The target was Armadillo repeat-containing protein 8 from Symbiodiniaceae.

Target sequence: MLSLHSENSRVQAFGCALLQSCACNSPEMRIRIGEMGGVEAIVQAMQQDLKAANVQAFGASALQSLAMQNQDNVRRCHKLKVVDLVADAMEAHPYSLKLREFGEMLTNTIEG

Starting minibinder sequence: MLTARERRLAEHRRGFPRRADDFFDDLDRNGSASVAADRERLRRYGFRDLDELIEFAIFLLAQ

Modelled complex:
């Protein structure tokens, strides 16, 4: 079972990492990814398997990069209840330092 | 009948384990370097432009 979960979660974590890499230093790409449905796609992957810690951590990191200094993506995160999703993810994976770091940052970005 | 876009996505999917390993190795060596700022890296991973990369990422997330 672990190997089958690893392959699916590795695929989805890679998708999140690609979007984060595009967004992290490009306000224009944050806009473009939001318009193409990237926020919704990340949230769907995180909701699909809460047990995949790497998907949660990479997903939170990608969402933070997209929401940073972008109010349209913050609004998308509000509509999708991302704060609740991230809280559930951090509770499920208390030892993932990356998830905690980006989950807390993301919650501050969305609520602050 | 597959569109050209759909054929390109399928081609990228077939390269998945190798491209993913190469990409994560780059992240480990270079930190959170933006692929958007590096045209050579984009082409090395087999993507013609950023829209193709974004479409592929979204396709992977829907798996």
């Amino acid at each position: 079972m672990l190997s089958l979960h690893s392959e699916n979660s590795r695929v989805q974590a890679f998708g999140c990492a690609l979007l984060q890499s595009c967004a992290c230093n490009s306000p224009e790409m944050r806009i473009r990814i939001g318009e193409m449905g990237g926020v919704e796609a990340i949230v769907q992957a995180m909701q699909q398997d809460l047990k995949a810690a790497n998907v949660q951590a990479f997903g939170a990191s990608a969402l933070q990069s997209l929401a940073m200094q972008n109010q349209d993506n913050v609004r998308r995160c509000h509509k999708l209840k991302v704060v609740d999703l991230v809280a559930d993810a951090m509770e499920a994976h208390p030892y993932s330092l990356k998830l905690r770091e980006f989950g807390e940052m993301l919650t501050n970005t969305i609520e602050g | 009948m597959l569109t050209a876009r759909e054929r390109r996505l399928a081609e990228h999917r077939r390269g998945f384990p190798r491209r993913a390993d190469d990409f994560f190795d780059d992240l480990d060596r270079n930190g959170s370097a933006s692929v958007a700022a590096d045209r050579e890296r984009l082409r090395r991973y087999g993507f013609r432009d950023l829209d193709e990369l974004i479409e592929f990422a979204i396709f992977l997330l829907a798996q």

All structures were modelled, and all effects on binding were predicted from those models rather than measured.

## Step 1: P17A

P17A rendered the binder neither more nor less potent in predicted binding than its parent, the starting design. Neither proline nor alanine at this position in helix 1 made steady contact with the target. Binder S32 gained a contact with target S21, to no evident benefit, and the substitution was not kept.

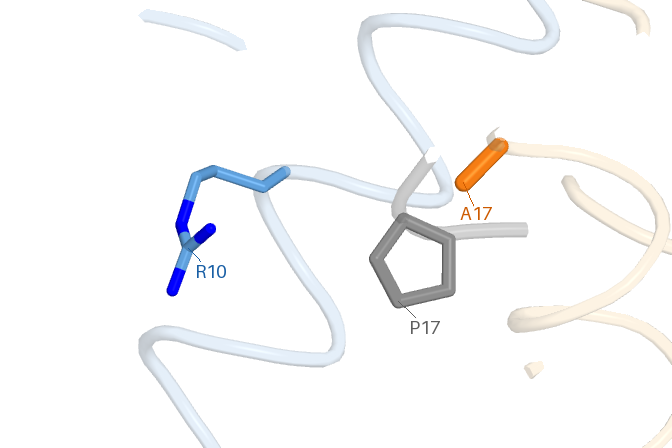
P17A is shown with target R10, with the old side chain in gray, the new one in orange and the target in blue. Each close-up shows one of several predicted models, with close polar atoms joined by dashes; a bond that most other predictions lack is treated as absent in the text.

## Step 2: D21N

For predicted binding to the target, D21N was inconsequential. D21 in binder helix 1 had formed a salt bridge with target R10, whereas the uncharged asparagine found no steady partner. The charge pair therefore appeared to contribute little, as is common for salt bridges exposed to water. The parent was unchanged.

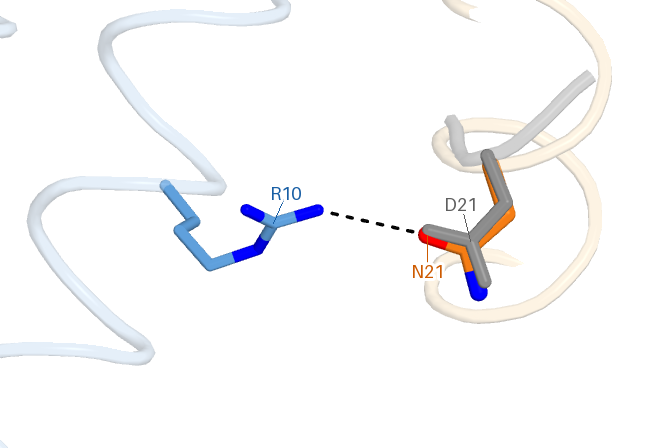
D21N is shown with target R10.

## Step 3: A33V+S34A

A33V+S34A, in a binder loop at the interface, had a neutral influence on modelled binding. The backbone of A33 had hydrogen-bonded to target S21, and binder S34 to the backbone of that same residue. Afterwards, V33 rested against target N25 and A34 had no lasting contact. The bonds were apparently dispensable, or the new packing offset their loss. The pair was not kept.

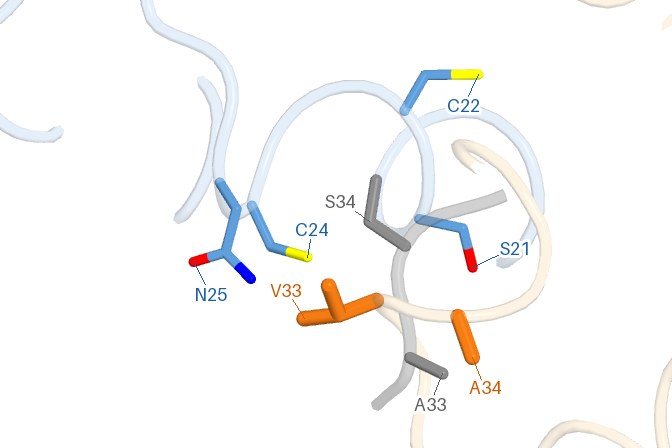
A33V+S34A is shown with target S21, C22, C24 and N25.

## Step 4: R19M+L61M

With R19M+L61M, predicted binding improved relative to the parent. In binder helix 1, R19 had made no steady contact, while M19 lay against target F14. In helix 3, M61 retained the leucine's contacts with target G15, A41, I42 and A45 and also reached C16 and L19, but gave up the packing and backbone hydrogen bond at target Q12.

Elsewhere, binder F24, L27 and I54 gained contacts with target R10, F58 and L19, respectively, while binder L60 lost target G15 and binder Q63 lost target V11. Flexible, nonpolar methionine plausibly suited both hydrophobic surfaces, although the gain could not be assigned to either substitution alone. Both were carried forward.

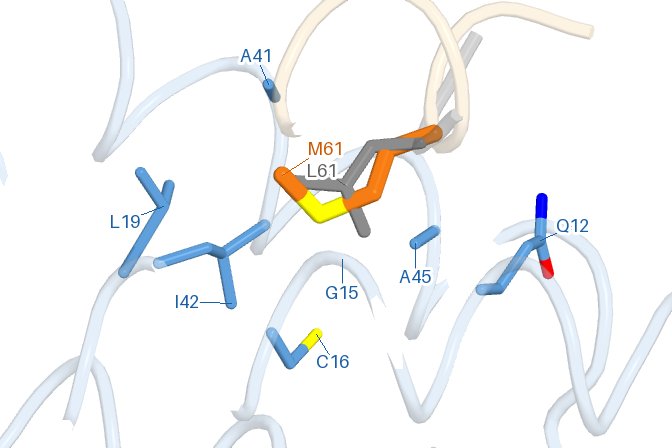
L61M is shown with target Q12, G15, C16, L19, A41, I42 and A45.

## Step 5: P17F

When P17F was introduced into the parent, predicted binding improved greatly. Proline had made no steady contact, but phenylalanine packed against target V11. Binder A20 also reached target V11, and binder F23 and V35 met target F58 and F14, respectively. Contacts of binder F23, L27 and L50 with target L18, F58 and M29, respectively, were lost.

Proline can distort a helix, but replacing it with alanine had not helped the starting design. The benefit thus probably came from the large nonpolar ring and the accompanying adjustment of the pose. P17F joined R19M+L61M in the parent.

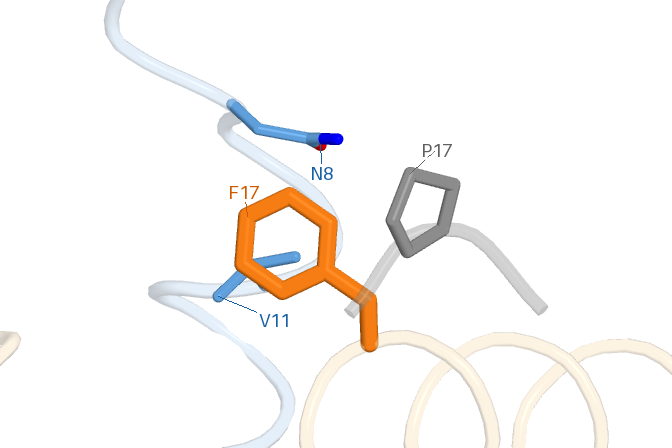
P17F is shown with target N8 and V11, with the old binder superimposed on the new pose.

## Step 6: V35L+M61Y

V35L+M61Y rendered the binder less potent in predicted binding. In the binder loop, L35 stayed on target F14 but exchanged L18 for A17 and S21. Binder Y61 hydrogen-bonded to the backbone of target Q12 and C16, yet lacked the methionine's packing on C16, L19 and I42. Binder A62 and Q63 also lost backbone hydrogen bonds to target Q44 and Q48, respectively.

The rigid ring may have fitted poorly and displaced the end of helix 3, though its effect was not separated from that of V35L. Neither was kept.

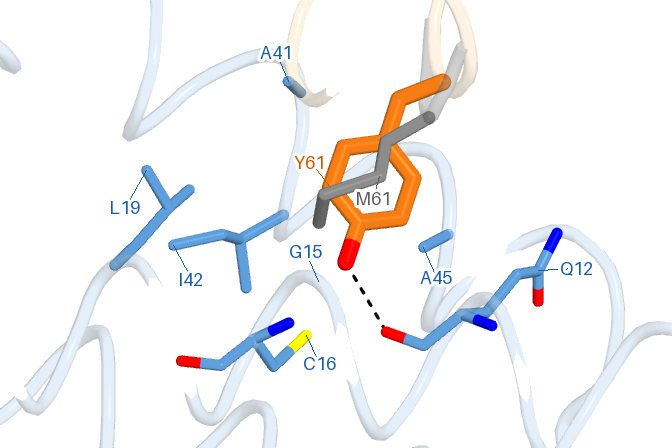
M61Y is shown with target Q12, G15, C16, L19, A41, I42 and A45.

## Step 7: M19Y+F23M

For modelled binding, M19Y+F23M was severely harmful. Binder M19 and F23 had both rested on target F14, with F23 also touching target A17 and F58. Afterwards, Y19 lay on target L18 and M23 on target A17 and L18. Further along helix 1, F16 and A20 lost target V11, and F24 lost target R10.

New contacts, including a salt bridge from binder R13 to target E7, did not compensate. The pair seemed to have shifted helix 1 out of its hydrophobic seat, and it was discarded.

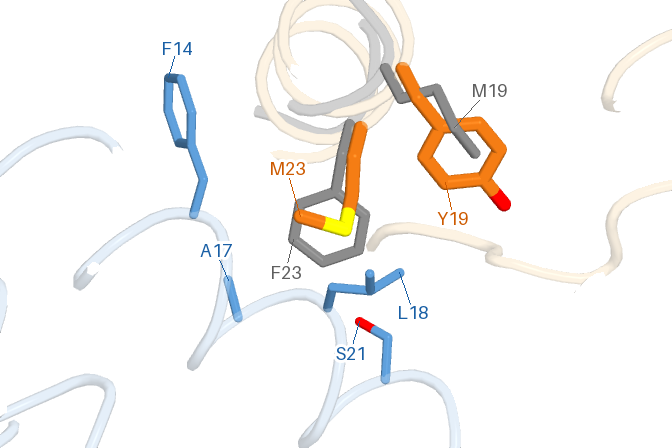
M19Y+F23M is shown with target F14, A17, L18 and S21, with the old binder superimposed on the new pose.

## Step 8: M61V

M61V, within the binding face of helix 3, had a neutral influence on predicted binding. The shorter valine kept target G15, A41 and I42, no longer reached C16 or L19, and made a backbone hydrogen bond to target Q12. Binder F16 and A62 gained contacts with target G15 and A41, respectively. A smaller aliphatic side chain appeared adequate here, but the parent retained M61.

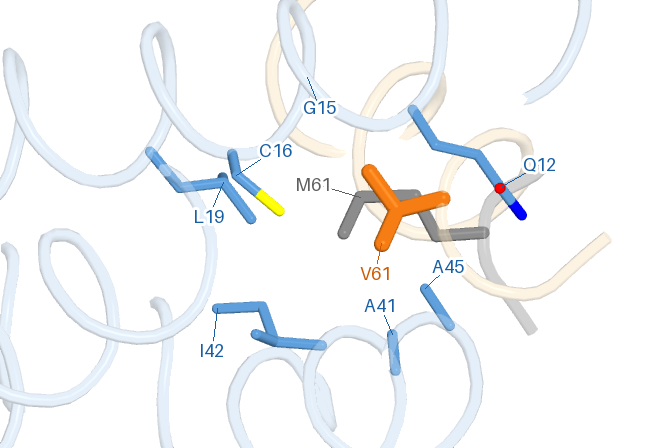
M61V is shown with target Q12, G15, C16, L19, A41, I42 and A45.

## Step 9: V35I

With V35I, computed binding persisted unchanged relative to the parent. Isoleucine, branched near the backbone like valine, touched the same target residues, F14 and L18, so its extra carbon seemed to add little. Binder A20 lost its contact with target V11 at no evident cost. V35 was retained.

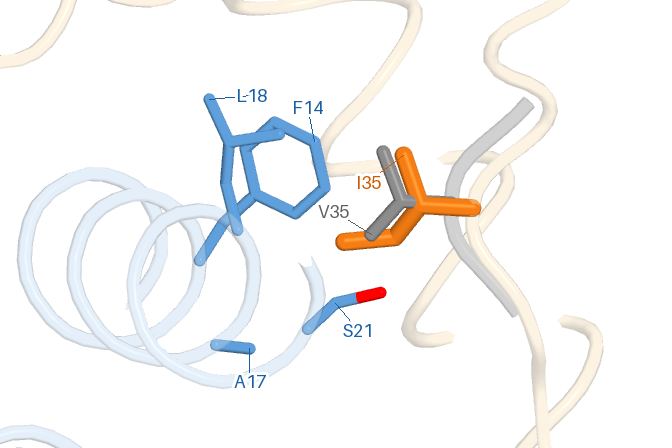
V35I is shown with target F14, A17, L18 and S21.

## Step 10: A20L

When A20L was introduced into the parent, predicted binding held steady. Leucine preserved the alanine's contacts with target V11 and F14 and extended to R10. Binder V35 and D51 also gained contacts, but binder F16 lost target V11, and binder F24 lost target A13 and F14. The added bulk in helix 1 apparently just redistributed the packing, and it was not kept.

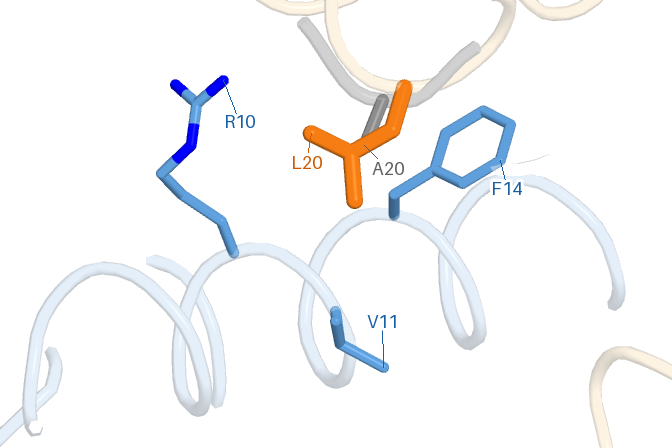
A20L is shown with target R10, V11 and F14.

## Step 11: A20Q+M61F

A20Q+M61F made the binder less potent in modelled binding. Binder Q20 lay against target R10, V11 and F14 and hydrogen-bonded to the V11 backbone, while binder F16 lost target V11 and binder F24 lost target A13 and F58. Binder F61 picked up target Q12 and A45 but, like tyrosine before it, lost L19 and I42.

This again suggested a poor fit for a ring at position 61, although a polar glutamine among nonpolar residues could also have been responsible. The parent was unchanged.

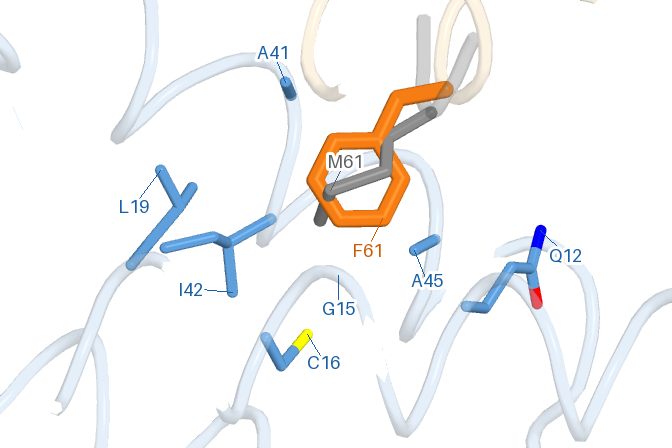
M61F is shown with target Q12, G15, C16, L19, A41, I42 and A45.

## Step 12: F24M+I58S

For predicted binding, F24M+I58S was harmful. Binder M24 kept the phenylalanine's contacts with target R10, A13 and F14 but did not reach F58. In helix 3, I58 had packed against target L19, M36 and G38, which the small, polar serine only grazed. Reduced hydrophobic packing at either site could have explained the decline, and neither substitution was kept.

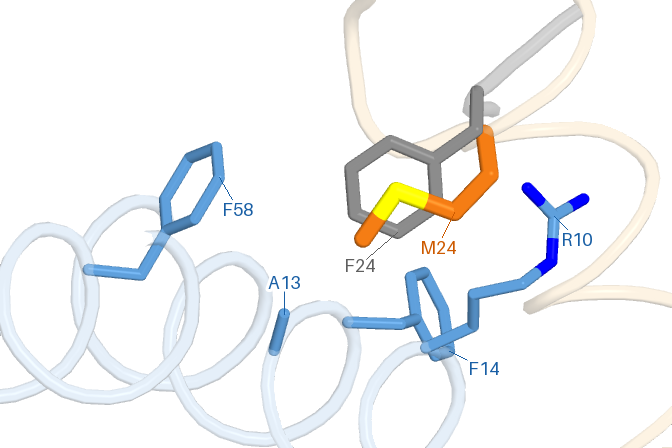
F24M is shown with target R10, A13, F14 and F58.

## Step 13: E55D

E55D, in the binding region of helix 3, had a neutral influence on computed binding. Glutamate and the shorter aspartate both touched target M36, and the negative charge was conserved, so side-chain length seemed unimportant over this range. The parent retained E55.

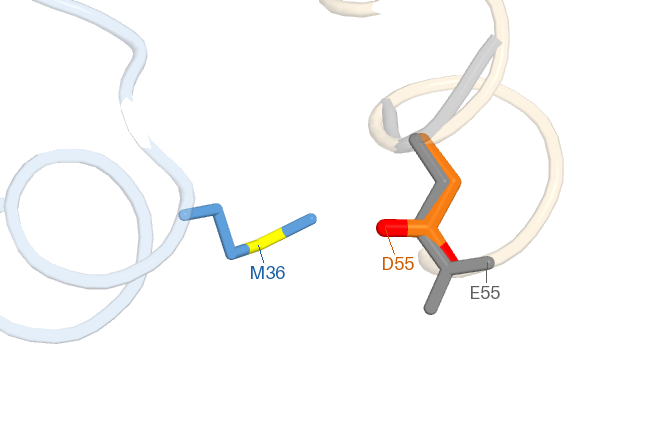
E55D is shown with target M36.

## Step 14: D21L+L60Y

With D21L+L60Y, predicted binding stayed about level with the parent. Binder L21 lost the salt bridge to target R10 and formed no steady contact in its place. Binder L60 had only brushed target V11 and Q12, whereas Y60 packed against both and hydrogen-bonded to target N8. Either both effects were small or they cancelled, and the pair was not carried forward.

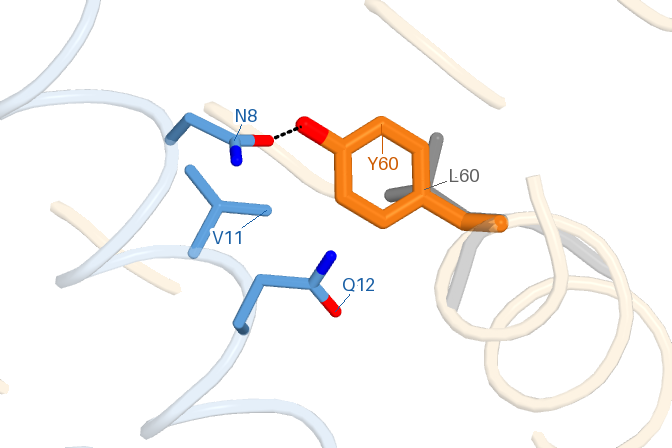
L60Y is shown with target N8, V11 and Q12.

## Step 15: F24Y+L50F

When F24Y+L50F was introduced into the parent, modelled binding declined. Binder Y24 stayed on target R10 and hydrogen-bonded to its backbone, but lost the phenylalanine's packing on target A13, F14 and F58. Binder position 50 touched target C22 both before and after. The contacts pointed to the hydroxyl drawing the ring off a nonpolar patch, although a cost from L50F could not be excluded. Both were discarded.

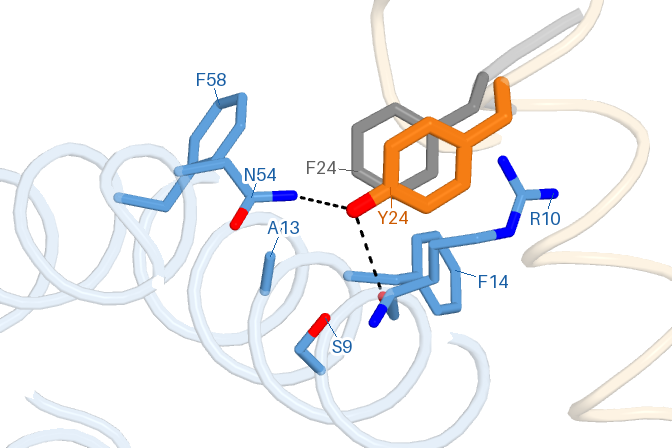
F24Y is shown with target S9, R10, A13, F14, N54 and F58.

## Step 16: A62S

A62S left the binder neither more nor less potent in predicted binding. This residue at the end of helix 3 hydrogen-bonded to target Q44 through its backbone, which serine could do as well as alanine. The backbone bond from binder Q63 to target Q48 disappeared without apparent penalty. A62 was retained.

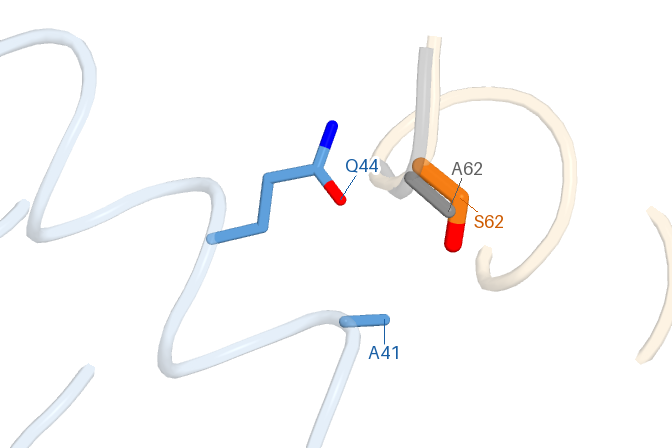
A62S is shown with target A41 and Q44.

## Step 17: M19F

For computed binding, M19F was detrimental. Methionine and phenylalanine at this helix 1 position both lay against target F14. The backbone bond from binder Q63 to target Q48 was lost, but the same loss had been tolerated with A62S, so the contacts did not explain the result. The parent retained M19.

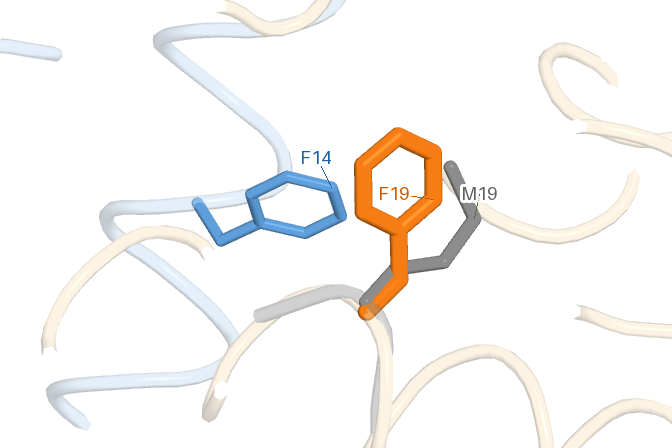
M19F is shown with target F14.

## Final design and target preferences

The best design was R19M+L61M+P17F. It was predicted to bind far better than the starting design, and its interface was modelled with confidence.

Final sequence: MLTARERRLAEHRRGFFRMADDFFDDLDRNGSASVAADRERLRRYGFRDLDELIEFAIFLMAQ

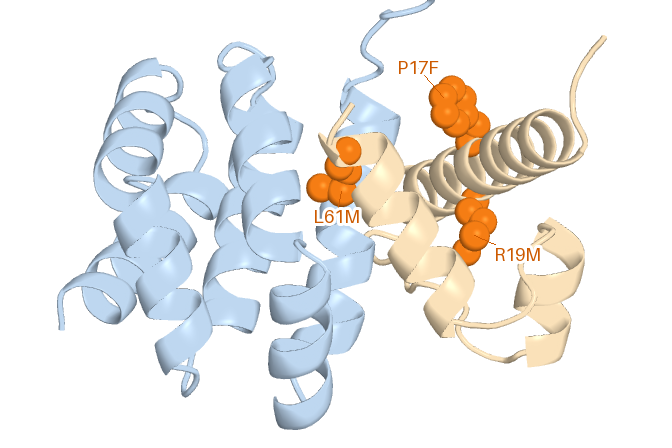
The final complex is shown with the target in pale blue, the binder in pale orange and the side chains that differ from the start as orange spheres.

The predictions favored a largely hydrophobic interface carried by binder helices 1 and 3. In helix 1, F16, F17, M19, A20, F23 and F24 covered the target patch around V11, F14 and F58. Phenylalanine at position 17 was the only substitution shown to help on its own, and flexible methionine was preferred to phenylalanine at 19. Phenylalanine also appeared worth keeping at 23 and 24, although its replacements were tested only in pairs.

In helix 3, the models favored nonpolar, nonaromatic side chains at 58, facing target L19, M36 and G38, and at 61, facing target G15, A41 and I42, where methionine and valine performed alike. Binder L50, L53 and I54 covered target L18, C22 and M36, and either valine or isoleucine served at loop position 35. The salt bridge from binder D21 to target R10 seemed dispensable, while that from binder D51 to target R32 went untested.

The predictions argued against aromatic rings at binder positions 19 and 61, methionine at 23 or 24, tyrosine at 24, glutamine at 20 and serine at 58, with only M19F isolated as a cause. Designs that gained hydrogen bonds while giving up nonpolar packing repeatedly fared worse, so the predictions favored preserving that packing first.